Side-chain substitutions in a minibinder against a DUF4404 family protein

An aspartate on a helix of the target, a DUF4404 family protein from a Burkholderiaceae bacterium, lay within reach of a pair of binder arginines. The starting design, a 70-residue minibinder, laid its second helix across this site. All structures and effects on binding described here came from computational prediction, and none from experiment.

Target sequence: MQSNPARTVNLDEVGELVEQLERDLAKARDSGAGLDILRAEVEQLRAALNVAQPSHHDVQMGLHGVRTRLDEVGDDLKSGALTGTEYLTRIGRLLGLG

Starting binder sequence: SELERLKKDMKFYEDKDERTEKEIAAAGGGDEALHALAQKYLLRVLDLDLDIRRLERKIRKAKAKKIINN

A model of the two together, with the target as the first chain:
């Protein structure tokens, strides 16, 4: 079966989230390992999207990785258009958690 | 403890997800209800993982504060 019979992640919306995160992280002053780890998680998520046929599982795991690092850094990401809480809400929705 | 309870719950759903993935493979991958069930278990695992990480962080901060105050 090659169809997608279960709920999956909306790849276009994940791409929009990644673009917003990339812009916000480019504006943030990097003052600690927490933001470096978050940048790495975002790069991995971008890489998972940047293939011919993205794996929905890999994208879901990447979203969760970004989610956990955003939760850890909290308000350190304060130079962007969205707060850490707003990102967490969007990621939860993309994952289907609420 | 709350941490041990959360880890036990997460293991429970991890085992359910693993079992359901084996059932999907045994059925040839076309059973829509099994895929939905596996997704449900995975999402619960991810939610519990975040809760566990938040609690572990709280514990680490409490231990660090105790060391500083001694």
């Amino acid at each position: 079966m090659q169809s997608n019979p279960a709920r999956t992640v909306n790849l276009d919306e994940v791409g929009e989230l990644v673009e917003q995160l990339e812009r916000d992280l480019a504006k943030a002053r990097d003052s600690g390992a927490g933001l470096d780890i978050l940048r790495a998680e975002v790069e991995q998520l971008r890489a998972a999207l940047n293939v011919a046929q993205p794996s929905h599982h890999d994208v879901q795991m990447g979203l969760h990785g970004v989610r956990t690092r955003l939760d850890e850094v909290g308000d350190d990401l304060k130079s962007g258009a969205l707060t850490g809480t707003e990102y967490l809400t969007r990621i939860g929705r993309l994952l289907g958690l609420g | 403890s709350e941490l041990e309870r959360l880890k036990k719950d997460m293991k429970f759903y991890e085992d359910k997800d693993e079992r359901t993935e084996k059932e999907i493979a045994a059925a040839g991958g076309g059973d829509e209800a099994l895929h939905a069930l596996a997704q449900k278990y995975l999402l619960r695992v991810l939610d519990l993982d975040l809760d566990i990480r938040r609690l572990e962080r709280k514990i680490r901060k409490a231990k660090a504060k105790k060391i500083i105050n001694n």

Each step altered the binder and was compared with the parent, the best design up to that point. Substitutions were carried forward only where stated.

Step 1 put aspartate in place of Glu32, alanine in place of Asp49 and lysine in place of Arg57. On the target, Glu32 had grazed Pro5, Asp49 had hydrogen-bonded to His64, and Arg57 had formed a salt bridge with Asp71 while lying against Glu72. The variant scored far below the parent. It had no reliable pose, and blame could not be assigned to one substitution.

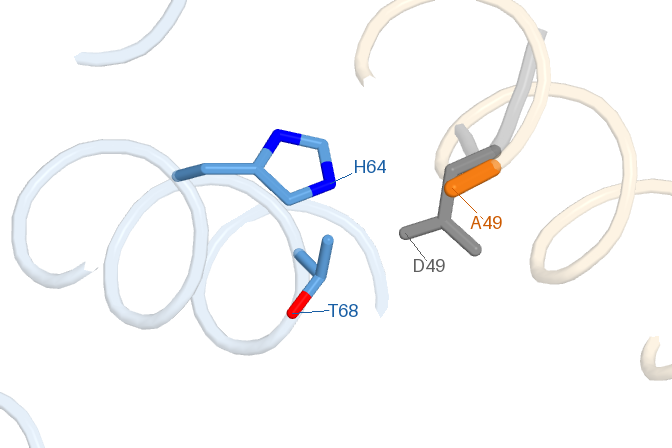
Alanine (orange) in place of binder Asp49 (gray), overlaid on the parent's pose, with target His64 and Thr68 (blue). Dashes in these pictures mark polar contacts in a single prediction; a bond that most other predictions lack is treated as absent in the text.

Step 2 placed asparagine in place of Arg57, a partner of the target's Asp71 and Glu72. Predicted binding was much weaker. Asn57 made no lasting contact, and the backbone hydrogen bond between binder Leu46 and target Arg67 disappeared. A short, neutral amide probably could neither reach the acidic pair nor complement its charge.

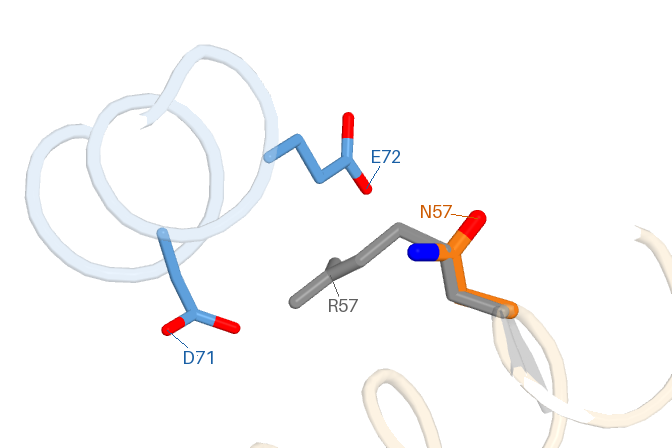
Asparagine in place of binder Arg57, with target Asp71 and Glu72.

Step 3 combined lysine in place of Glu32, near target Pro5, glutamate in place of Leu46, which had rested on target Met61 and His64, and lysine in place of the salt-bridging Arg57. The set was predicted to be severely damaging. No dependable complex emerged. Forcing a charge against methionine was a plausible cause, though it was not tested alone.

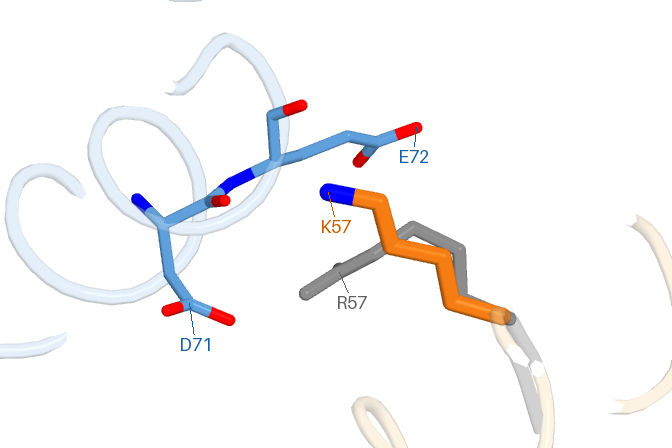
Lysine in place of binder Arg57, overlaid on the parent's pose, with target Asp71 and Glu72.

In step 4, asparagine stood in place of Asp47, which had formed a salt bridge with target Arg67 and lain against Leu97. This was predicted to be tolerated. Asn47 hydrogen-bonded to Arg67 and still met Leu97, suggesting that a neutral polar partner sufficed. The binder's Leu46 lost its backbone hydrogen bond here too, so that bond appeared dispensable.

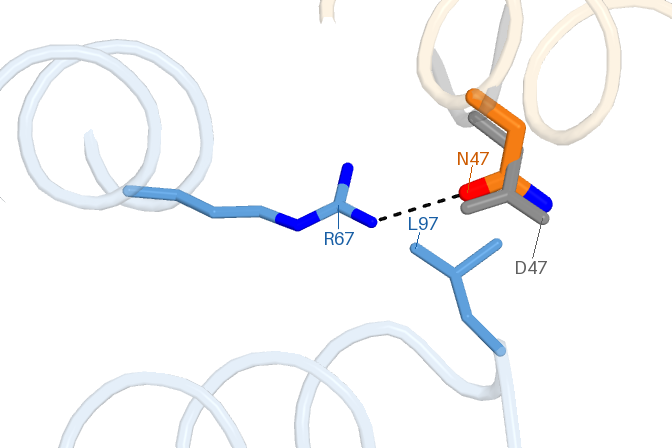
Asparagine in place of binder Asp47, with target Arg67 and Leu97.

Step 5 introduced valine in place of Arg53, which had leaned on target Thr68. The design scored below the parent. Val53 still touched Thr68, so the contacts did not explain the loss, although valine's modest helix propensity may have contributed.

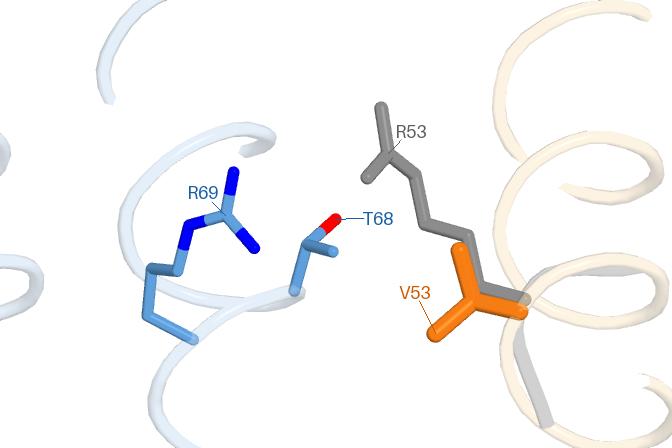
Valine in place of binder Arg53, with target Thr68 and Arg69.

Step 6 put serine in place of Glu32, at the rim beside target Pro5. Predicted binding was essentially unchanged. Ser32 had no persistent contact with the target, implying that the glutamate's light touch had been worth little.

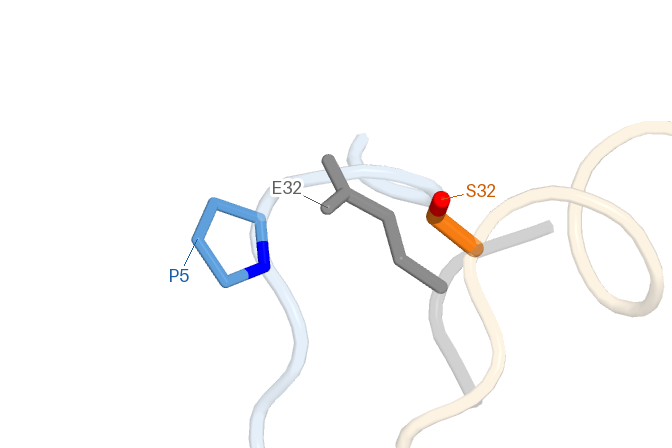
Serine in place of binder Glu32, with target Pro5.

Step 7 brought glutamine in place of Leu43, glutamate in place of Leu50 and tryptophan in place of Arg53. Leu43 had covered the target's Gly96 and Leu97, Leu50 its Arg67, Thr68 and Asp71, and Arg53 its Thr68. Predicted binding became far weaker, and the pose was uncertain. Lost hydrophobic packing, an acid beside Asp71 and the bulk of tryptophan were all possible reasons.

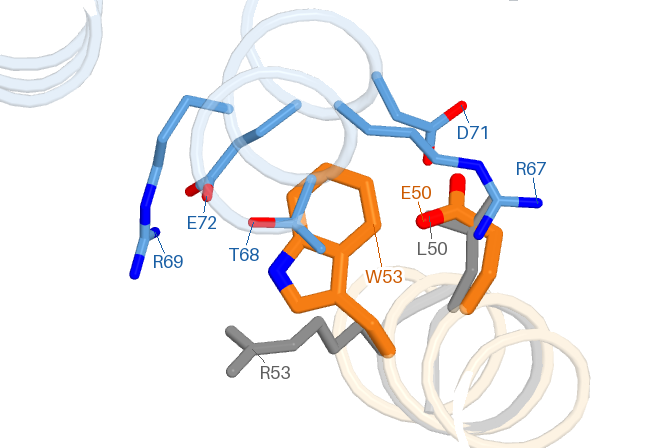
Glutamate in place of binder Leu50 and tryptophan in place of Arg53, overlaid on the parent's pose, with target Arg67, Thr68, Arg69, Asp71 and Glu72.

Step 8 placed histidine in place of Arg54, the other salt-bridge partner of target Asp71. The substitution was predicted to be strongly damaging. His54 hydrogen-bonded to Asp71, but the binder shifted on the target. A shorter, mostly uncharged side chain apparently could not stand in for the ion pair.

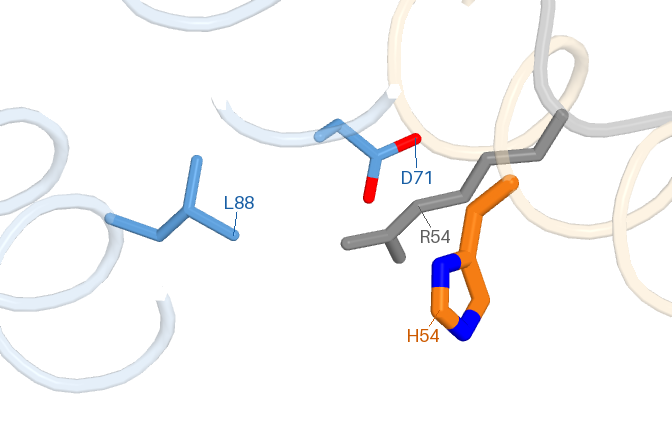
Histidine in place of binder Arg54, with target Asp71 and Leu88.

Step 9 joined arginine in place of Glu32, tyrosine in place of Ala36 and tyrosine in place of Arg57. The first two had brushed target Pro5 and Ala6, respectively, and Arg57 had engaged Asp71 and Glu72. The result scored far below the parent, with no trustworthy pose. Losing Arg57 might have been enough, given step 2, but the other substitutions could have contributed.

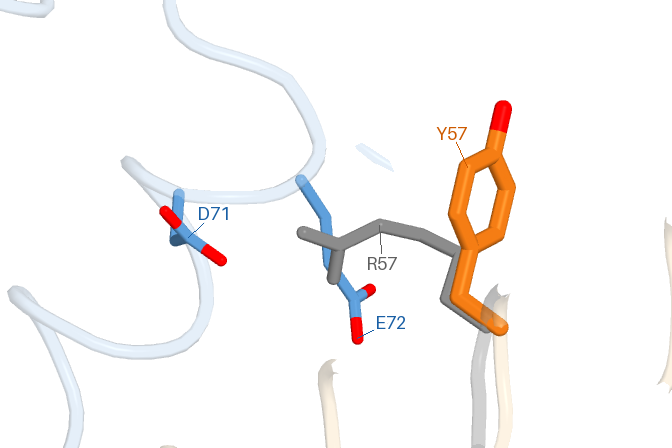
Tyrosine in place of binder Arg57, with target Asp71 and Glu72.

Step 10 used alanine in place of Leu46, isoleucine in place of Asp49 and glutamine in place of Arg54. These residues had supplied, in turn, packing on target Met61 and His64, a hydrogen bond to His64 and a salt bridge to Asp71. Much weaker binding was predicted. The binder could not be placed with confidence, perhaps because several anchors went at once.

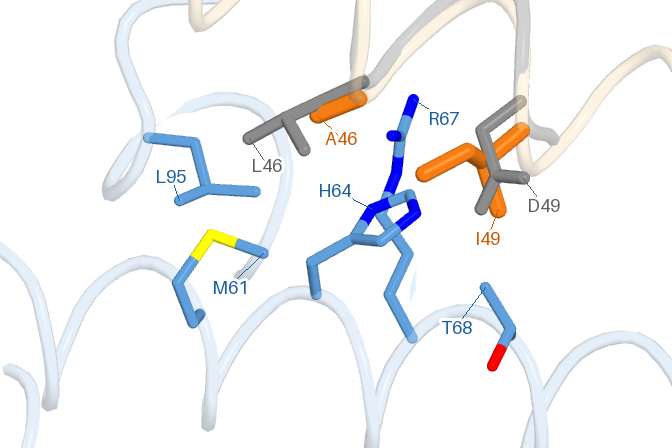
Alanine in place of binder Leu46 and isoleucine in place of Asp49, overlaid on the parent's pose, with target Met61, His64, Arg67, Thr68 and Leu95.

In step 11, threonine went in place of Arg57, opposite target Asp71 and Glu72. This variant scored far below the parent. Like asparagine, threonine kept no stable contact, which again suggested a need for length and positive charge.

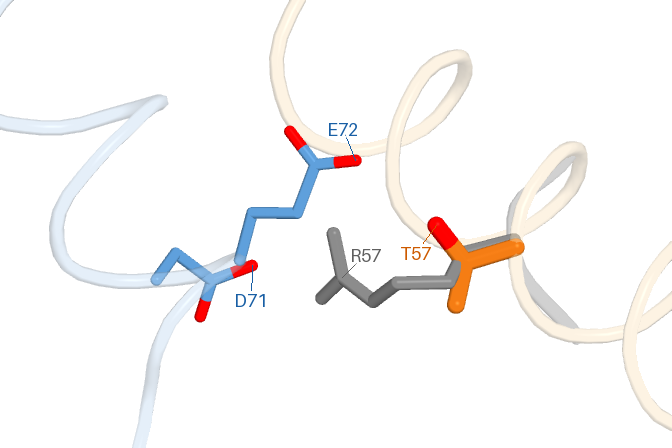
Threonine in place of binder Arg57, with target Asp71 and Glu72.

Step 12 put valine in place of Leu46, which had nestled against target Met61 and His64. The substitution was predicted to be highly damaging and left no credible pose. Hydrophobicity alone seemed insufficient, as valine is shorter than leucine and branches close to the backbone.

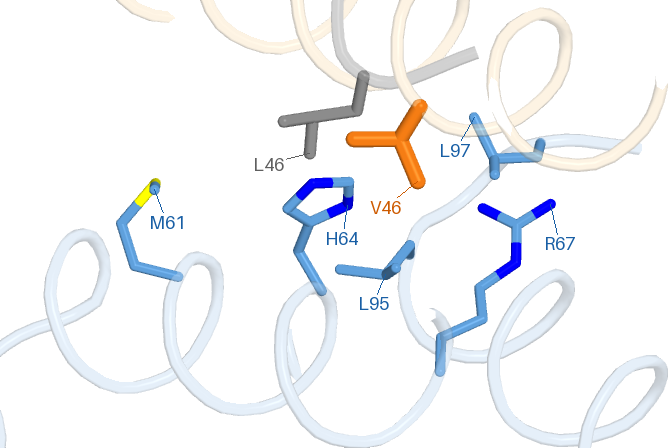
Valine in place of binder Leu46, with target Met61, His64, Arg67, Leu95 and Leu97.

Step 13 combined valine in place of Glu32, alanine in place of Asp51 and isoleucine in place of Arg60. Glu32 had skimmed target Pro5, Arg60 had skimmed target Glu72, and Asp51 had no regular partner on the target. The combination was predicted to be advantageous and became the parent. Val32 grazed target Asn4, while Ala51 and Ile60 stayed clear of the target. The binder's unchanged His35 gained packing and a hydrogen bond with target Arg7, which may have helped, but no single substitution could be credited.

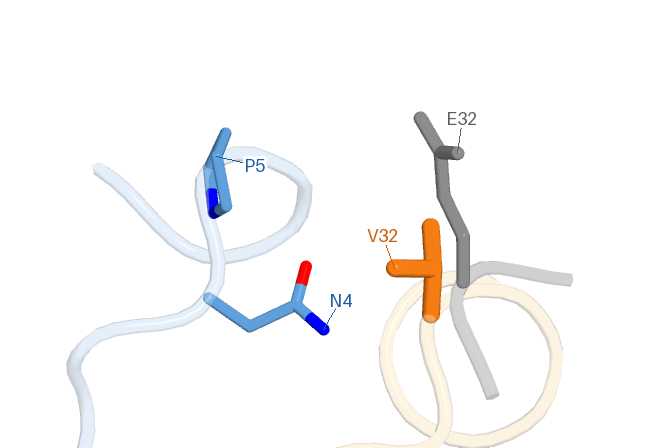
Valine in place of binder Glu32, with target Asn4 and Pro5.

Step 14 placed alanine in place of Leu43, which had rested on target Leu97. Predicted binding was weaker. Ala43 only brushed Leu95, Gly96 and Leu97, and target Arg7 lost its salt bridge to binder Glu21 and its hydrogen bond to binder His35. The leucine's bulk probably helped seat this end of the interface.

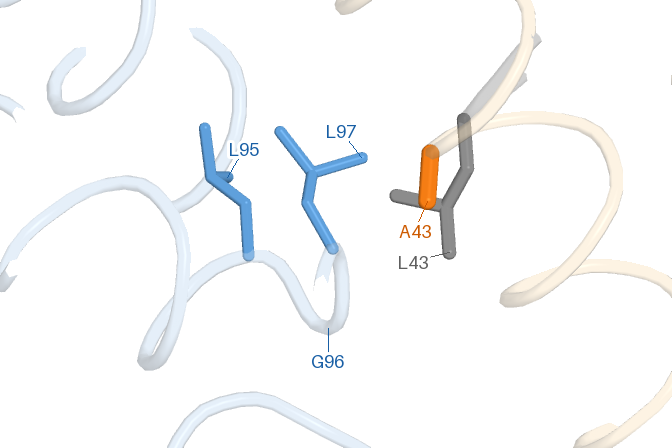
Alanine in place of binder Leu43, with target Leu95, Gly96 and Leu97.

Step 15 introduced serine in place of Val32, isoleucine in place of His35 and phenylalanine in place of Leu50. On the target, Val32 had grazed Asn4, His35 had met Asn4 and hydrogen-bonded to Arg7, and Leu50 had covered Arg67, Thr68 and Asp71. The design scored far below the parent. Ser32 lost contact and Ile35 only skimmed Ala6 and Arg7, whereas Phe50 kept the leucine's partners and added Leu88. The missing hydrogen bond or crowding by the ring could have been responsible.

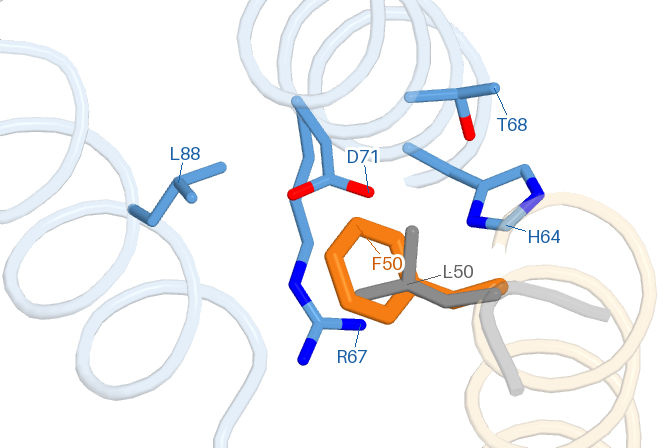
Phenylalanine in place of binder Leu50, with target His64, Arg67, Thr68, Asp71 and Leu88.

Step 16 brought isoleucine in place of Asp9, glutamate in place of Val32 and phenylalanine in place of Leu46. Asp9 had lain clear of the target, Val32 near its Asn4, and Leu46 on its Met61 and His64. The variant scored about level with the parent. Ile9 made no lasting contact, Glu32 grazed Asn4, and Phe46 extended the packing to target Gln60 and Leu95. The site thus seemed to have room for a larger hydrophobic group, though the set brought no net gain.

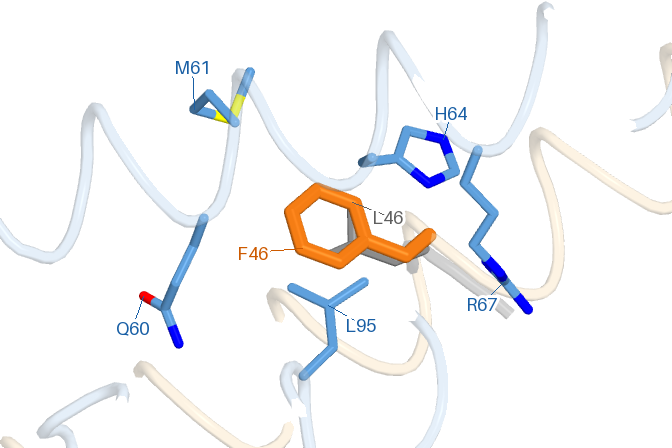
Phenylalanine in place of binder Leu46, with target Gln60, Met61, His64, Arg67 and Leu95.

Step 17 put leucine in place of Arg54, which had paired with target Asp71. Binding was predicted to be far weaker, and no reliable pose remained. Together with the histidine variant, this suggested that the position depended on a long, positively charged side chain.

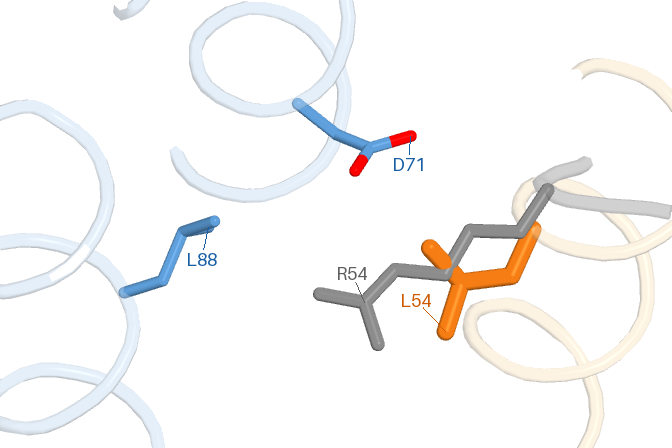
Leucine in place of binder Arg54, with target Asp71 and Leu88.

In step 18, isoleucine stood in place of Leu42, which had lightly touched the target's His57, Gln60 and Met61. The exchange was predicted to be neutral. Ile42 settled against Met61, so either isomer appeared to suit this edge.

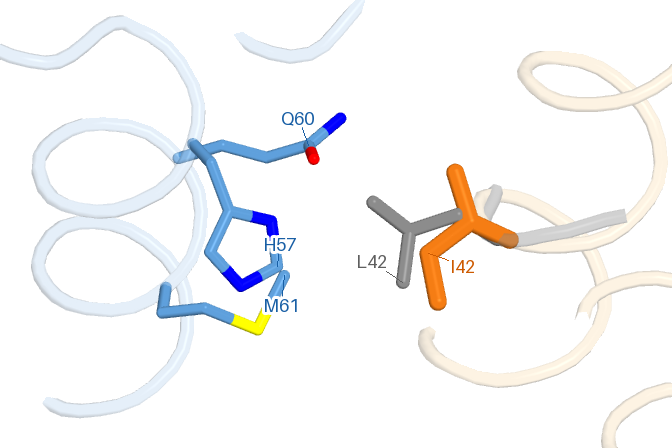
Isoleucine in place of binder Leu42, with target His57, Gln60 and Met61.

Step 19 placed tyrosine in place of Asp17, a first-helix residue without any consistent target contact. The variant scored above the parent and was carried forward. Tyr17 lightly touched the target's Arg7 and His57. Its longer, aromatic side chain may have extended the interface, though such faint contacts explained the gain only in part.

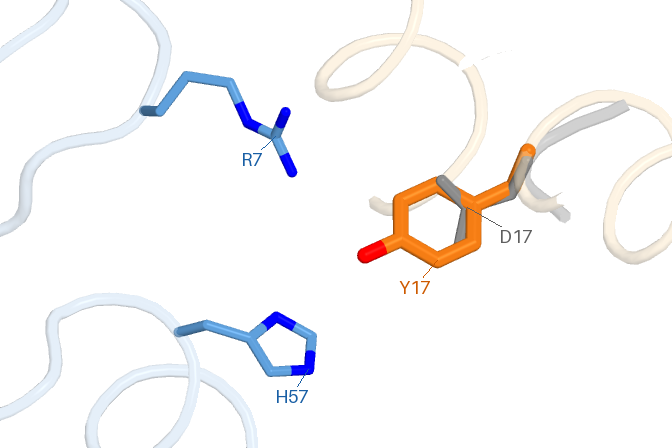
Tyrosine in place of binder Asp17, with target Arg7 and His57.

The best design overall carried Tyr17, Val32, Ala51 and Ile60. It scored far above the starting design, and its interface was predicted with confidence.

Final binder sequence: SELERLKKDMKFYEDKYERTEKEIAAAGGGDVALHALAQKYLLRVLDLDLAIRRLERKIIKAKAKKIINN

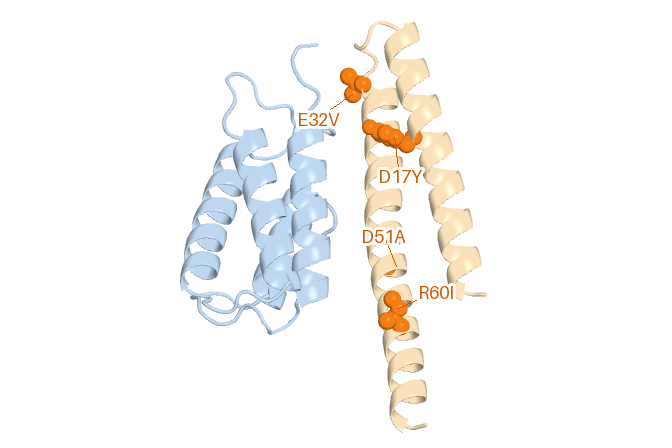
The final complex, with the target pale blue, the binder pale orange and side chains that differ from the start shown as orange spheres.

The predictions favored arginine at binder positions 54 and 57, both paired with target Asp71, and disfavored every neutral replacement tried there. They also favored sizeable hydrophobic side chains along the second helix: Leu43 against target Leu97, and leucine, or possibly phenylalanine, at 46 against target Met61 and His64. Alanine at 43, valine at 46 and valine in place of Arg53 were substitutions to avoid. Binder Leu50, over target Arg67, Thr68 and Asp71, and binder Asp49, bonded to target His64, seemed worth keeping, although both were changed only alongside other residues.

Position 47 accepted aspartate or asparagine opposite target Arg67, and positions 32 and 42 allowed some variation. In the best model, the binder's Glu21, His35 and Gln39 offered polar partners to target Arg7, with Tyr17 nearby. Overall, the predictions favored leaving the central salt bridges and packing intact and seeking gains at the margins of the interface.